# Tuning a Minibinder Against a Luciferase Domain-Containing Protein

The target is a luciferase domain-containing protein from Actinomycetes.

Target sequence: MAAASRAMTQLVSWPDLVVARPSCGTGWALRSVRAEIAHFHSDRSADLHLTAGKIRRFENDLKDLSAIRLVPDSHWVTICLECDADIDLLLTLVSVALHAHQGCPDPGSVPPARCNDQHGGRARDFP

Starting binder: EEEEEEEGERRLLRLARRVAKKIFQVMNKMRRRIRYSEDGDDFYYRILGNALRLLRKLQRGMRQGVDEERIDVLEDEVAELEERLEELLRRLR

In silico complex, binder last:
């Protein structure tokens, strides 16, 4: 079973998370009552809505983790899920994200334009 | 010799799992407490920084191999992290 699927199996059992459609339109999302927390676009990665503040606070720790990819100016981090240790890292960071979103009703009440997935954007249409 | 490395890798994985489980336990209790405290949040986030650094050491040990003495040190660090998180739980009541 792929690491992302194993992680989702554990995370769906958490009382604060429910499965949802991701705002980006691709894959699966886990959300709390306040925000989208994680997007799974493949079996090998997850995007986590850690918030810009927490990314800044933990930047030095996050950048030294080989499984973590930081995207400039993003409110999300990308976690590569290749082994069980990566899953444990993801579970830890989901706890951080859940806590980060509890203190503010919706710092991103406008849906995030997108997670870190560069899912194919629509071509702009003119009438 | 290879058996010792496989056992060391399993010990390191168990340590990483302990960290993740303890953080989850604390997050759930902080979420359910009656009073929300900024001091508790700052203490929790400082411990989280230490936890992330510890998870990095455990991941590197699993990928590169480490001797038993180093694993014992990492286990002591995990135990200390768990004690700090238990103290946080006591303060939140």
């Amino acid at each position: 079973m792929a690491a992302a699927s194993r992680a989702m199996t554990q995370l769906v059992s958490w009382p604060d998370l429910v499965v949802a459609r991701p705002s980006c339109g691709t894959g699966w999302a886990l959300r709390s009552v306040r925000a989208e927390i994680a997007h799974f676009h493949s079996d090998r990665s997850a995007d986590l809505h850690l918030t810009a503040g927490k990314i800044r606070r933990f930047e030095n720790d996050l950048k030294d983790l080989s499984a973590i990819r930081l995207v400039p100016d993003s409110h999300w981090v990308t976690i590569c899920l290749e082994c069980d240790a990566d899953i444990d890292l993801l579970l830890t960071l989901v706890s951080v994200a859940l806590h980060a979103h509890q203190g503010c009703p919706d710092p991103g009440s406008v849906p995030p334009a997108r997670c870190n997935d560069q899912h194919g954007g629509r071509a702009r249409d003119f009438p | 010799e290879e058996e010792e490395e496989e056992e060391g890798e399993r010990r390191l994985l168990r340590l990483a799992r302990r960290v993740a489980k303890k953080i989850f336990q604390v997050m759930n209790k902080m979420r359910r407490r009656i009073r929300y405290s900024e001091d508790g949040d700052d203490f929790y986030y400082r411990i989280l920084g230490n936890a992330l650094r510890l998870l990095r050491k455990l991941q590197r040990g699993m990928r590169q191999g480490v001797d038993e003495e180093r694993i014992d040190v990492l286990e002591d660090e995990v135990a200390e992290l768990e004690e700090r998180l238990e103290e946080l739980l006591r303060r939140l009541r």

All structures and binding effects described here come from computational prediction, not from laboratory measurement.

## 1. F24N

The prediction for F24N, in the binder's first helix, is that binding stays about level. Phenylalanine rests against target W14, whereas asparagine touches target L91 and hydrogen bonds to T92. The new polar contacts may offset the lost aromatic one. The starting binder remains the best design so far.

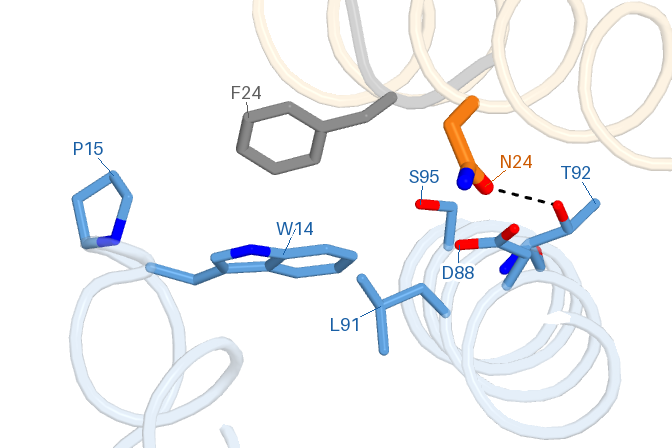
F24N near target W14, L91 and T92, with the old side chain gray, the new one orange and target residues blue. Only one of the repeated predictions is pictured each time, with dashes for its possible hydrogen bonds; the text goes by what most predictions agree on, which may be fewer bonds.

## 2. D76R

Here D76R lowers predicted binding. Binder D76, in the third helix, has no stable contact with the target, yet the variant cannot be placed with confidence. The contacts do not explain this loss, and D76 stays.

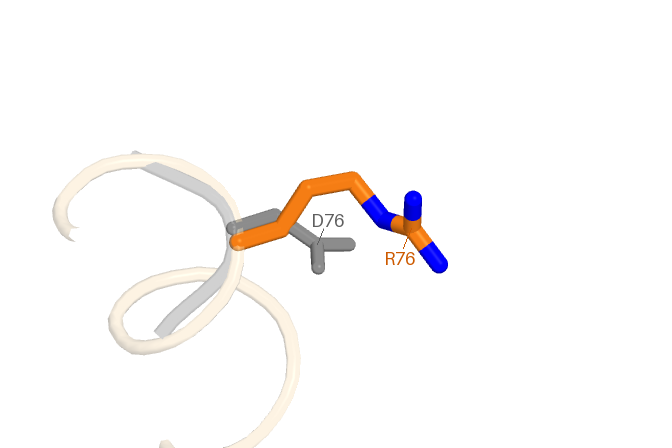
D76R, with no target residue near enough to draw.

## 3. G49R

G49R is expected to strengthen binding greatly. Glycine, in the binder's second helix, only grazes target F58 and D61. Arginine lies against D61 and forms a salt bridge with it, which probably outweighs the nearby positive charge of target R57. This variant becomes the best design so far.

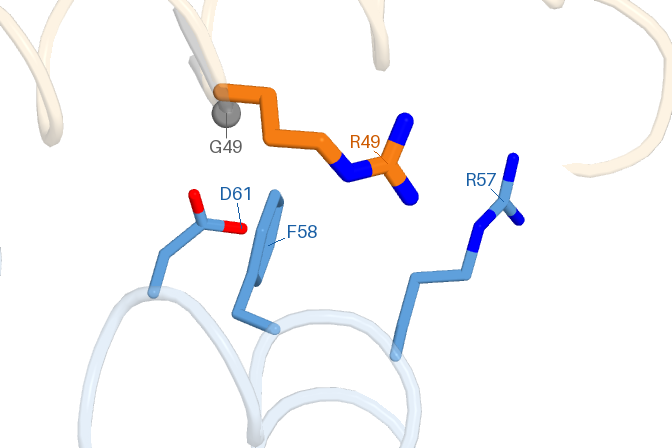
G49R beside target R57, F58 and D61.

## 4. F24M

For F24M, the forecast is a steep drop in binding. The binder's ring contact with target W14 gives way to a complex with no reliable placement. Methionine offers neither a flat ring nor asparagine's hydrogen bonding, which may explain the difference, although F24N was tested before R49 was present. F24 is retained.

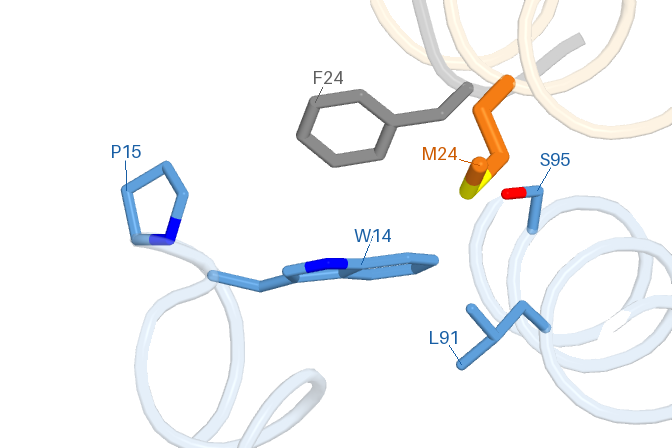
F24M near target W14, P15, L91 and S95.

## 5. M27I

Here M27I sharply reduces modelled binding. Both side chains meet target S95 and H99 from the binder's first helix, but binder E38 loses its salt bridge to target K54 and its contact with H99. Branched isoleucine may fit less easily than flexible methionine, shifting other residues. M27 stays.

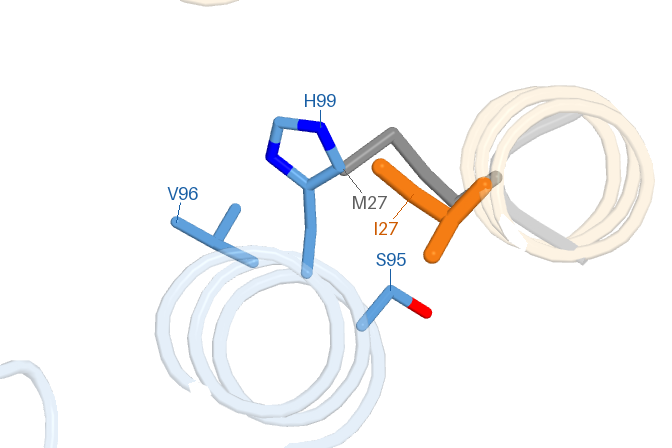
M27I beside target S95, V96 and H99.

## 6. R17I

R17I is predicted to weaken binding severely. Binder R17 sits in the first helix against target D88, and with isoleucine the binding arrangement becomes uncertain. A positive side chain plausibly suits this acidic neighbor better than a hydrocarbon does. The replacement is dropped.

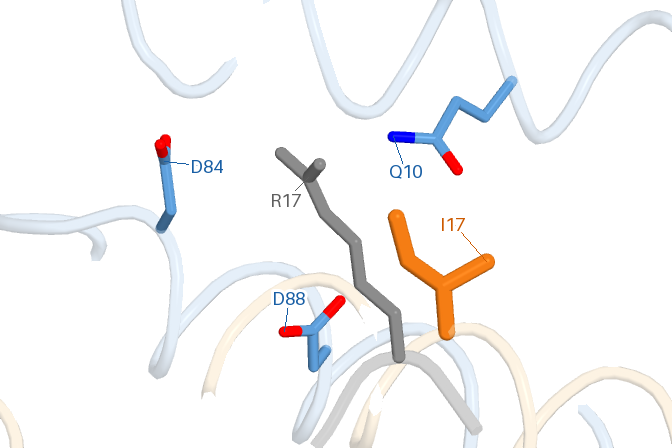
R17I near target Q10, D84 and D88.

## 7. Y45F

The prediction for Y45F is much weaker binding. In the binder's second helix, phenylalanine preserves tyrosine's packing against target K54, R57 and F58 but cannot hydrogen bond to K54. Binder E38 also loses K54, and both it and binder R31 lose target H99. The hydroxyl may help organize this region, so Y45 is kept.

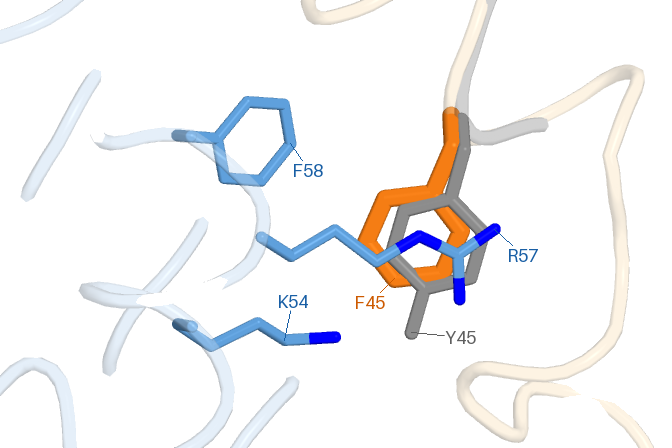
Y45F against target K54, R57 and F58.

## 8. A20V

Here A20V cuts predicted binding drastically. Alanine, in the binder's first helix, lies against target D88, and the valine variant finds no dependable position on the target. There is probably too little room for a branched side chain. A20 remains.

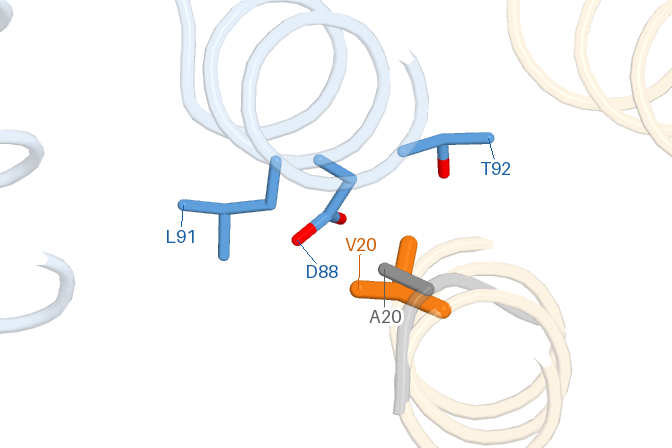
A20V near target D88, L91 and T92.

## 9. Y45A

Y45A is expected to weaken binding. Alanine still touches target R57 and F58 but no longer reaches K54, and binder R31 and E38 lose the same contacts as in Y45F. Both results suggest a role for the hydroxyl, though the contacts do not show why removing the ring as well costs less. Tyrosine is again retained.

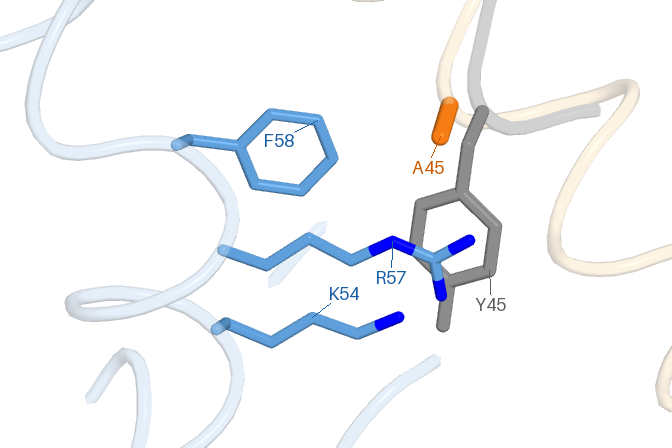
Y45A beside target K54, R57 and F58.

## 10. R63G

For R63G, computed binding falls a long way. Arginine, in the binder's second helix, forms salt bridges with target E82 and D86, while glycine makes no lasting contact. The binder shifts, and its L13, A16 and M27 lose contacts. Lost charge pairing and glycine's tendency to loosen helices could both contribute. R63 stays.

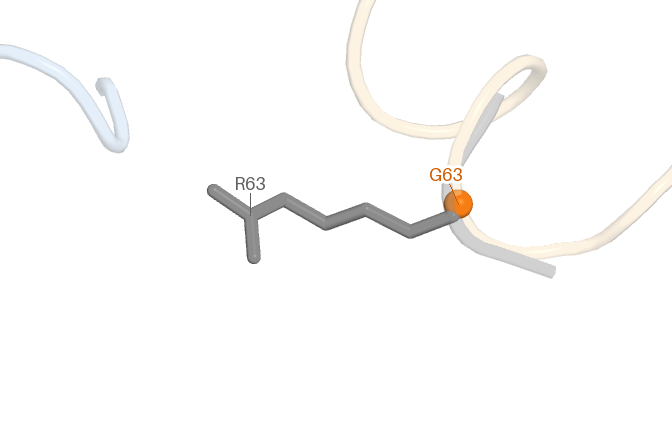
R63G, with the old binder overlaid on the new pose and no target residue near enough to draw.

## 11. Y36E

Here Y36E greatly lowers modelled binding. Tyrosine reaches from a binder loop to target H99, but glutamate finds no stable partner. Binder R31 and E38 also lose H99, suggesting that the ring supports a cluster around this histidine. The replacement is set aside.

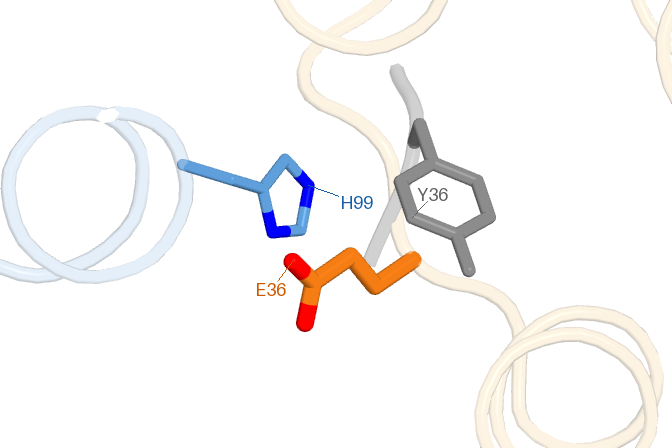
Y36E near target H99, with the old binder overlaid on the new pose.

## 12. R31L

R31L is predicted to weaken binding substantially. From the binder's first helix, arginine forms a salt bridge with target D16 and touches L98, H99 and Q102, while its backbone hydrogen bonds to Q102. Leucine keeps only the packing against L98 and Q102. The site appears to need both reach and positive charge, and R31 is kept.

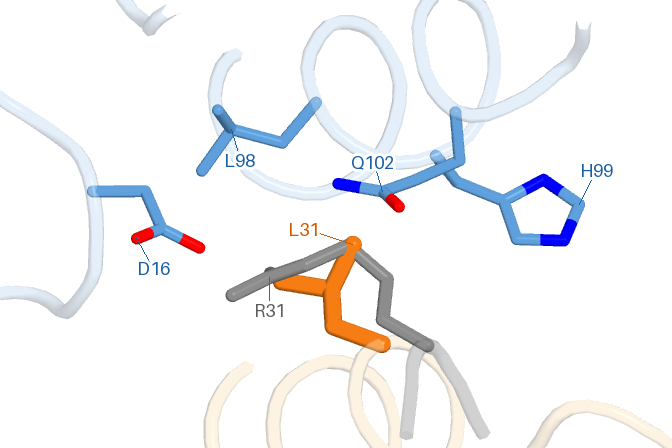
R31L among target D16, L98, H99 and Q102.

## 13. A16Q

The forecast for A16Q is far weaker binding. In the binder's first helix, glutamine keeps alanine's contact with target D88 and adds a hydrogen bond to the backbone of A85. Binder R17 also gains a salt bridge to D88. However, binder R31, E38 and L55 lose target H99, K54 and L89, respectively. The added bulk may unseat the wider interface, so A16 stays.

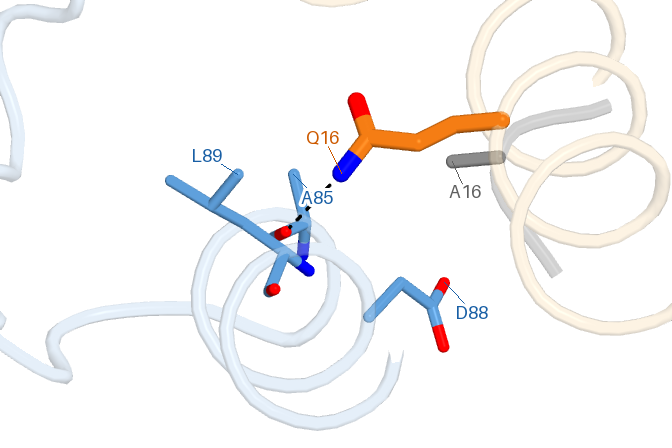
A16Q beside target A85, D88 and L89.

## 14. L52R

Here L52R reduces predicted binding. Leucine, in the binder's second helix, lies against target F58 and D61. With arginine, the binder docks differently and the new side chain pairs with target D88. That salt bridge apparently cannot make up for the original hydrophobic fit. L52 is retained.

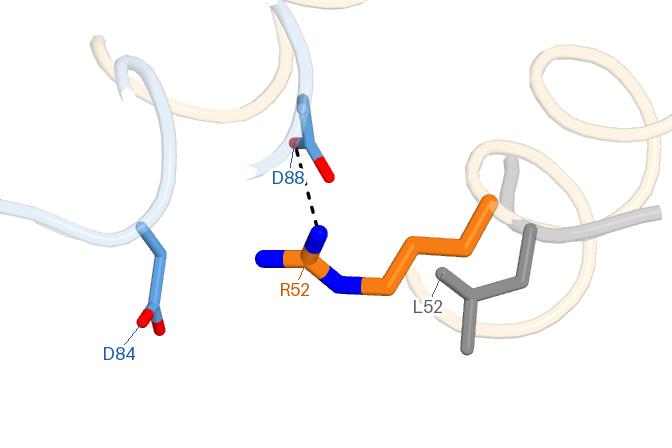
L52R near target D84 and D88, with the old binder overlaid on the new pose.

## 15. R49D

R49D is expected to weaken binding markedly. The binder's aspartate forms a salt bridge with target R57 and touches F58, but now sets a negative charge beside D61. Binder R31 and E38 also lose contacts. Together with G49R, this suggests that D61 is the more useful charged partner. R49 stays.

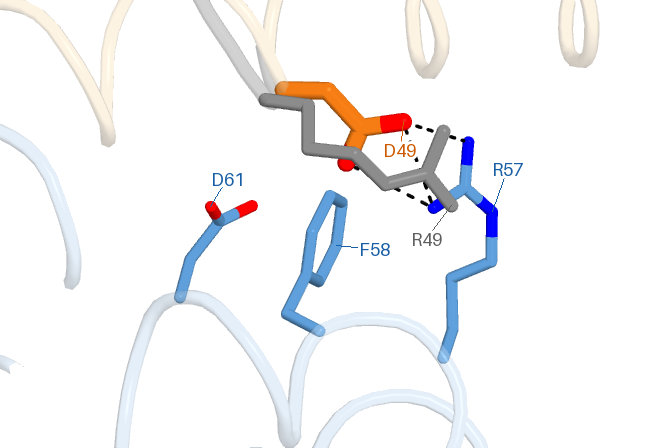
R49D beside target R57, F58 and D61.

## 16. Y44H

For Y44H, the prediction is a large fall in binding. Tyrosine, in the binder's second helix, both touches target H99 and hydrogen bonds to it. Histidine holds no consistent contact, probably because it is too short, and binder E38 loses H99 too. Y44 is kept.

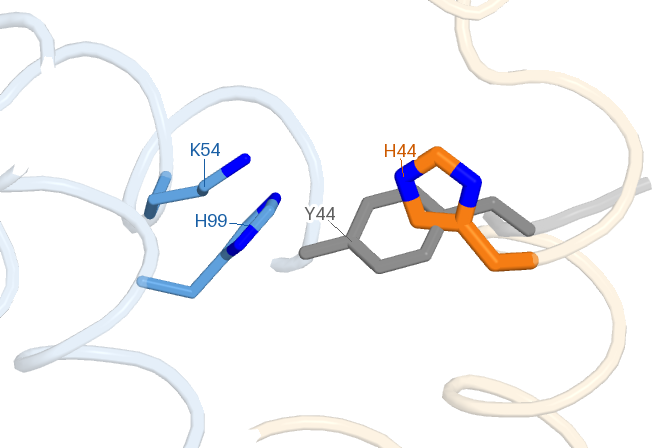
Y44H near target K54 and H99.

## 17. N28Y

Here N28Y raises predicted binding. Asparagine, in the binder's first helix, scarcely reaches target P15 and D16, while tyrosine packs against both. Aromatic rings often sit well on proline, and this one probably covers previously unused loop surface. Binder L52 also gains contact with target L65. The replacement is carried forward.

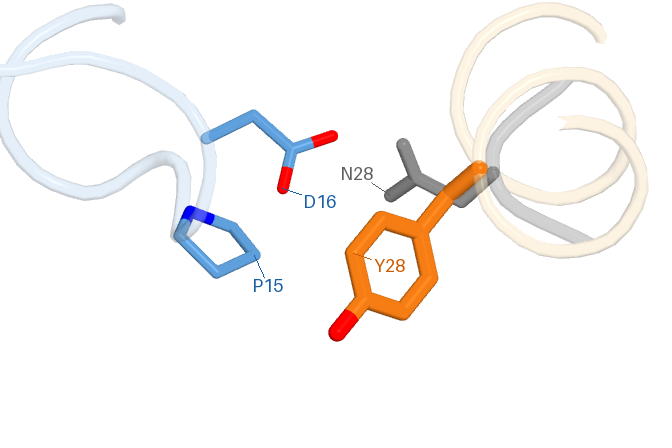
N28Y against target P15 and D16.

## The resulting design

The best design overall is G49R/N28Y. Its interface is modelled with confidence, and it is predicted to bind far better than the starting binder.

Final binder: EEEEEEEGERRLLRLARRVAKKIFQVMYKMRRRIRYSEDGDDFYYRILRNALRLLRKLQRGMRQGVDEERIDVLEDEVAELEERLEELLRRLR

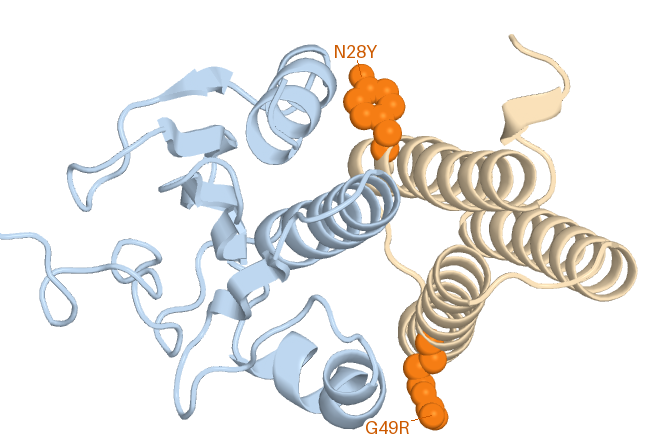
The final complex, with the target pale blue, the binder pale orange and the side chains changed by G49R/N28Y as orange spheres.

## What the target wants from a binder

The predictions favor a hydrophobic center bordered by matched charges. Binder I23, L48, L52 and L55 cover target F58, L89, T92, L93 and V96, although only L52 was varied. Arginine is favored at binder positions 49, 31, 17 and 63, toward target D61, D16, D88 and E82/D86, respectively.

Aromatic side chains suit the target's W14–D16 loop, which binder F24 and Y28 cover. Around target H99, the predictions favor flexible M27 and tyrosines at binder positions 36 and 44. Tyrosine is also preferred at binder position 45, against target R57 and F58, even though its hydrogen bond to K54 is absent from the final model. Binder positions 16 and 20, facing target D88, do best with small alanine.

The changes to avoid are added bulk at those alanines, negative charge beside target D61, charge at binder position 52 and shorter side chains around target H99. Both predicted gains come from enlarging a residue that only just reaches the target, using a side chain suited to the surface opposite while leaving most established contacts in place.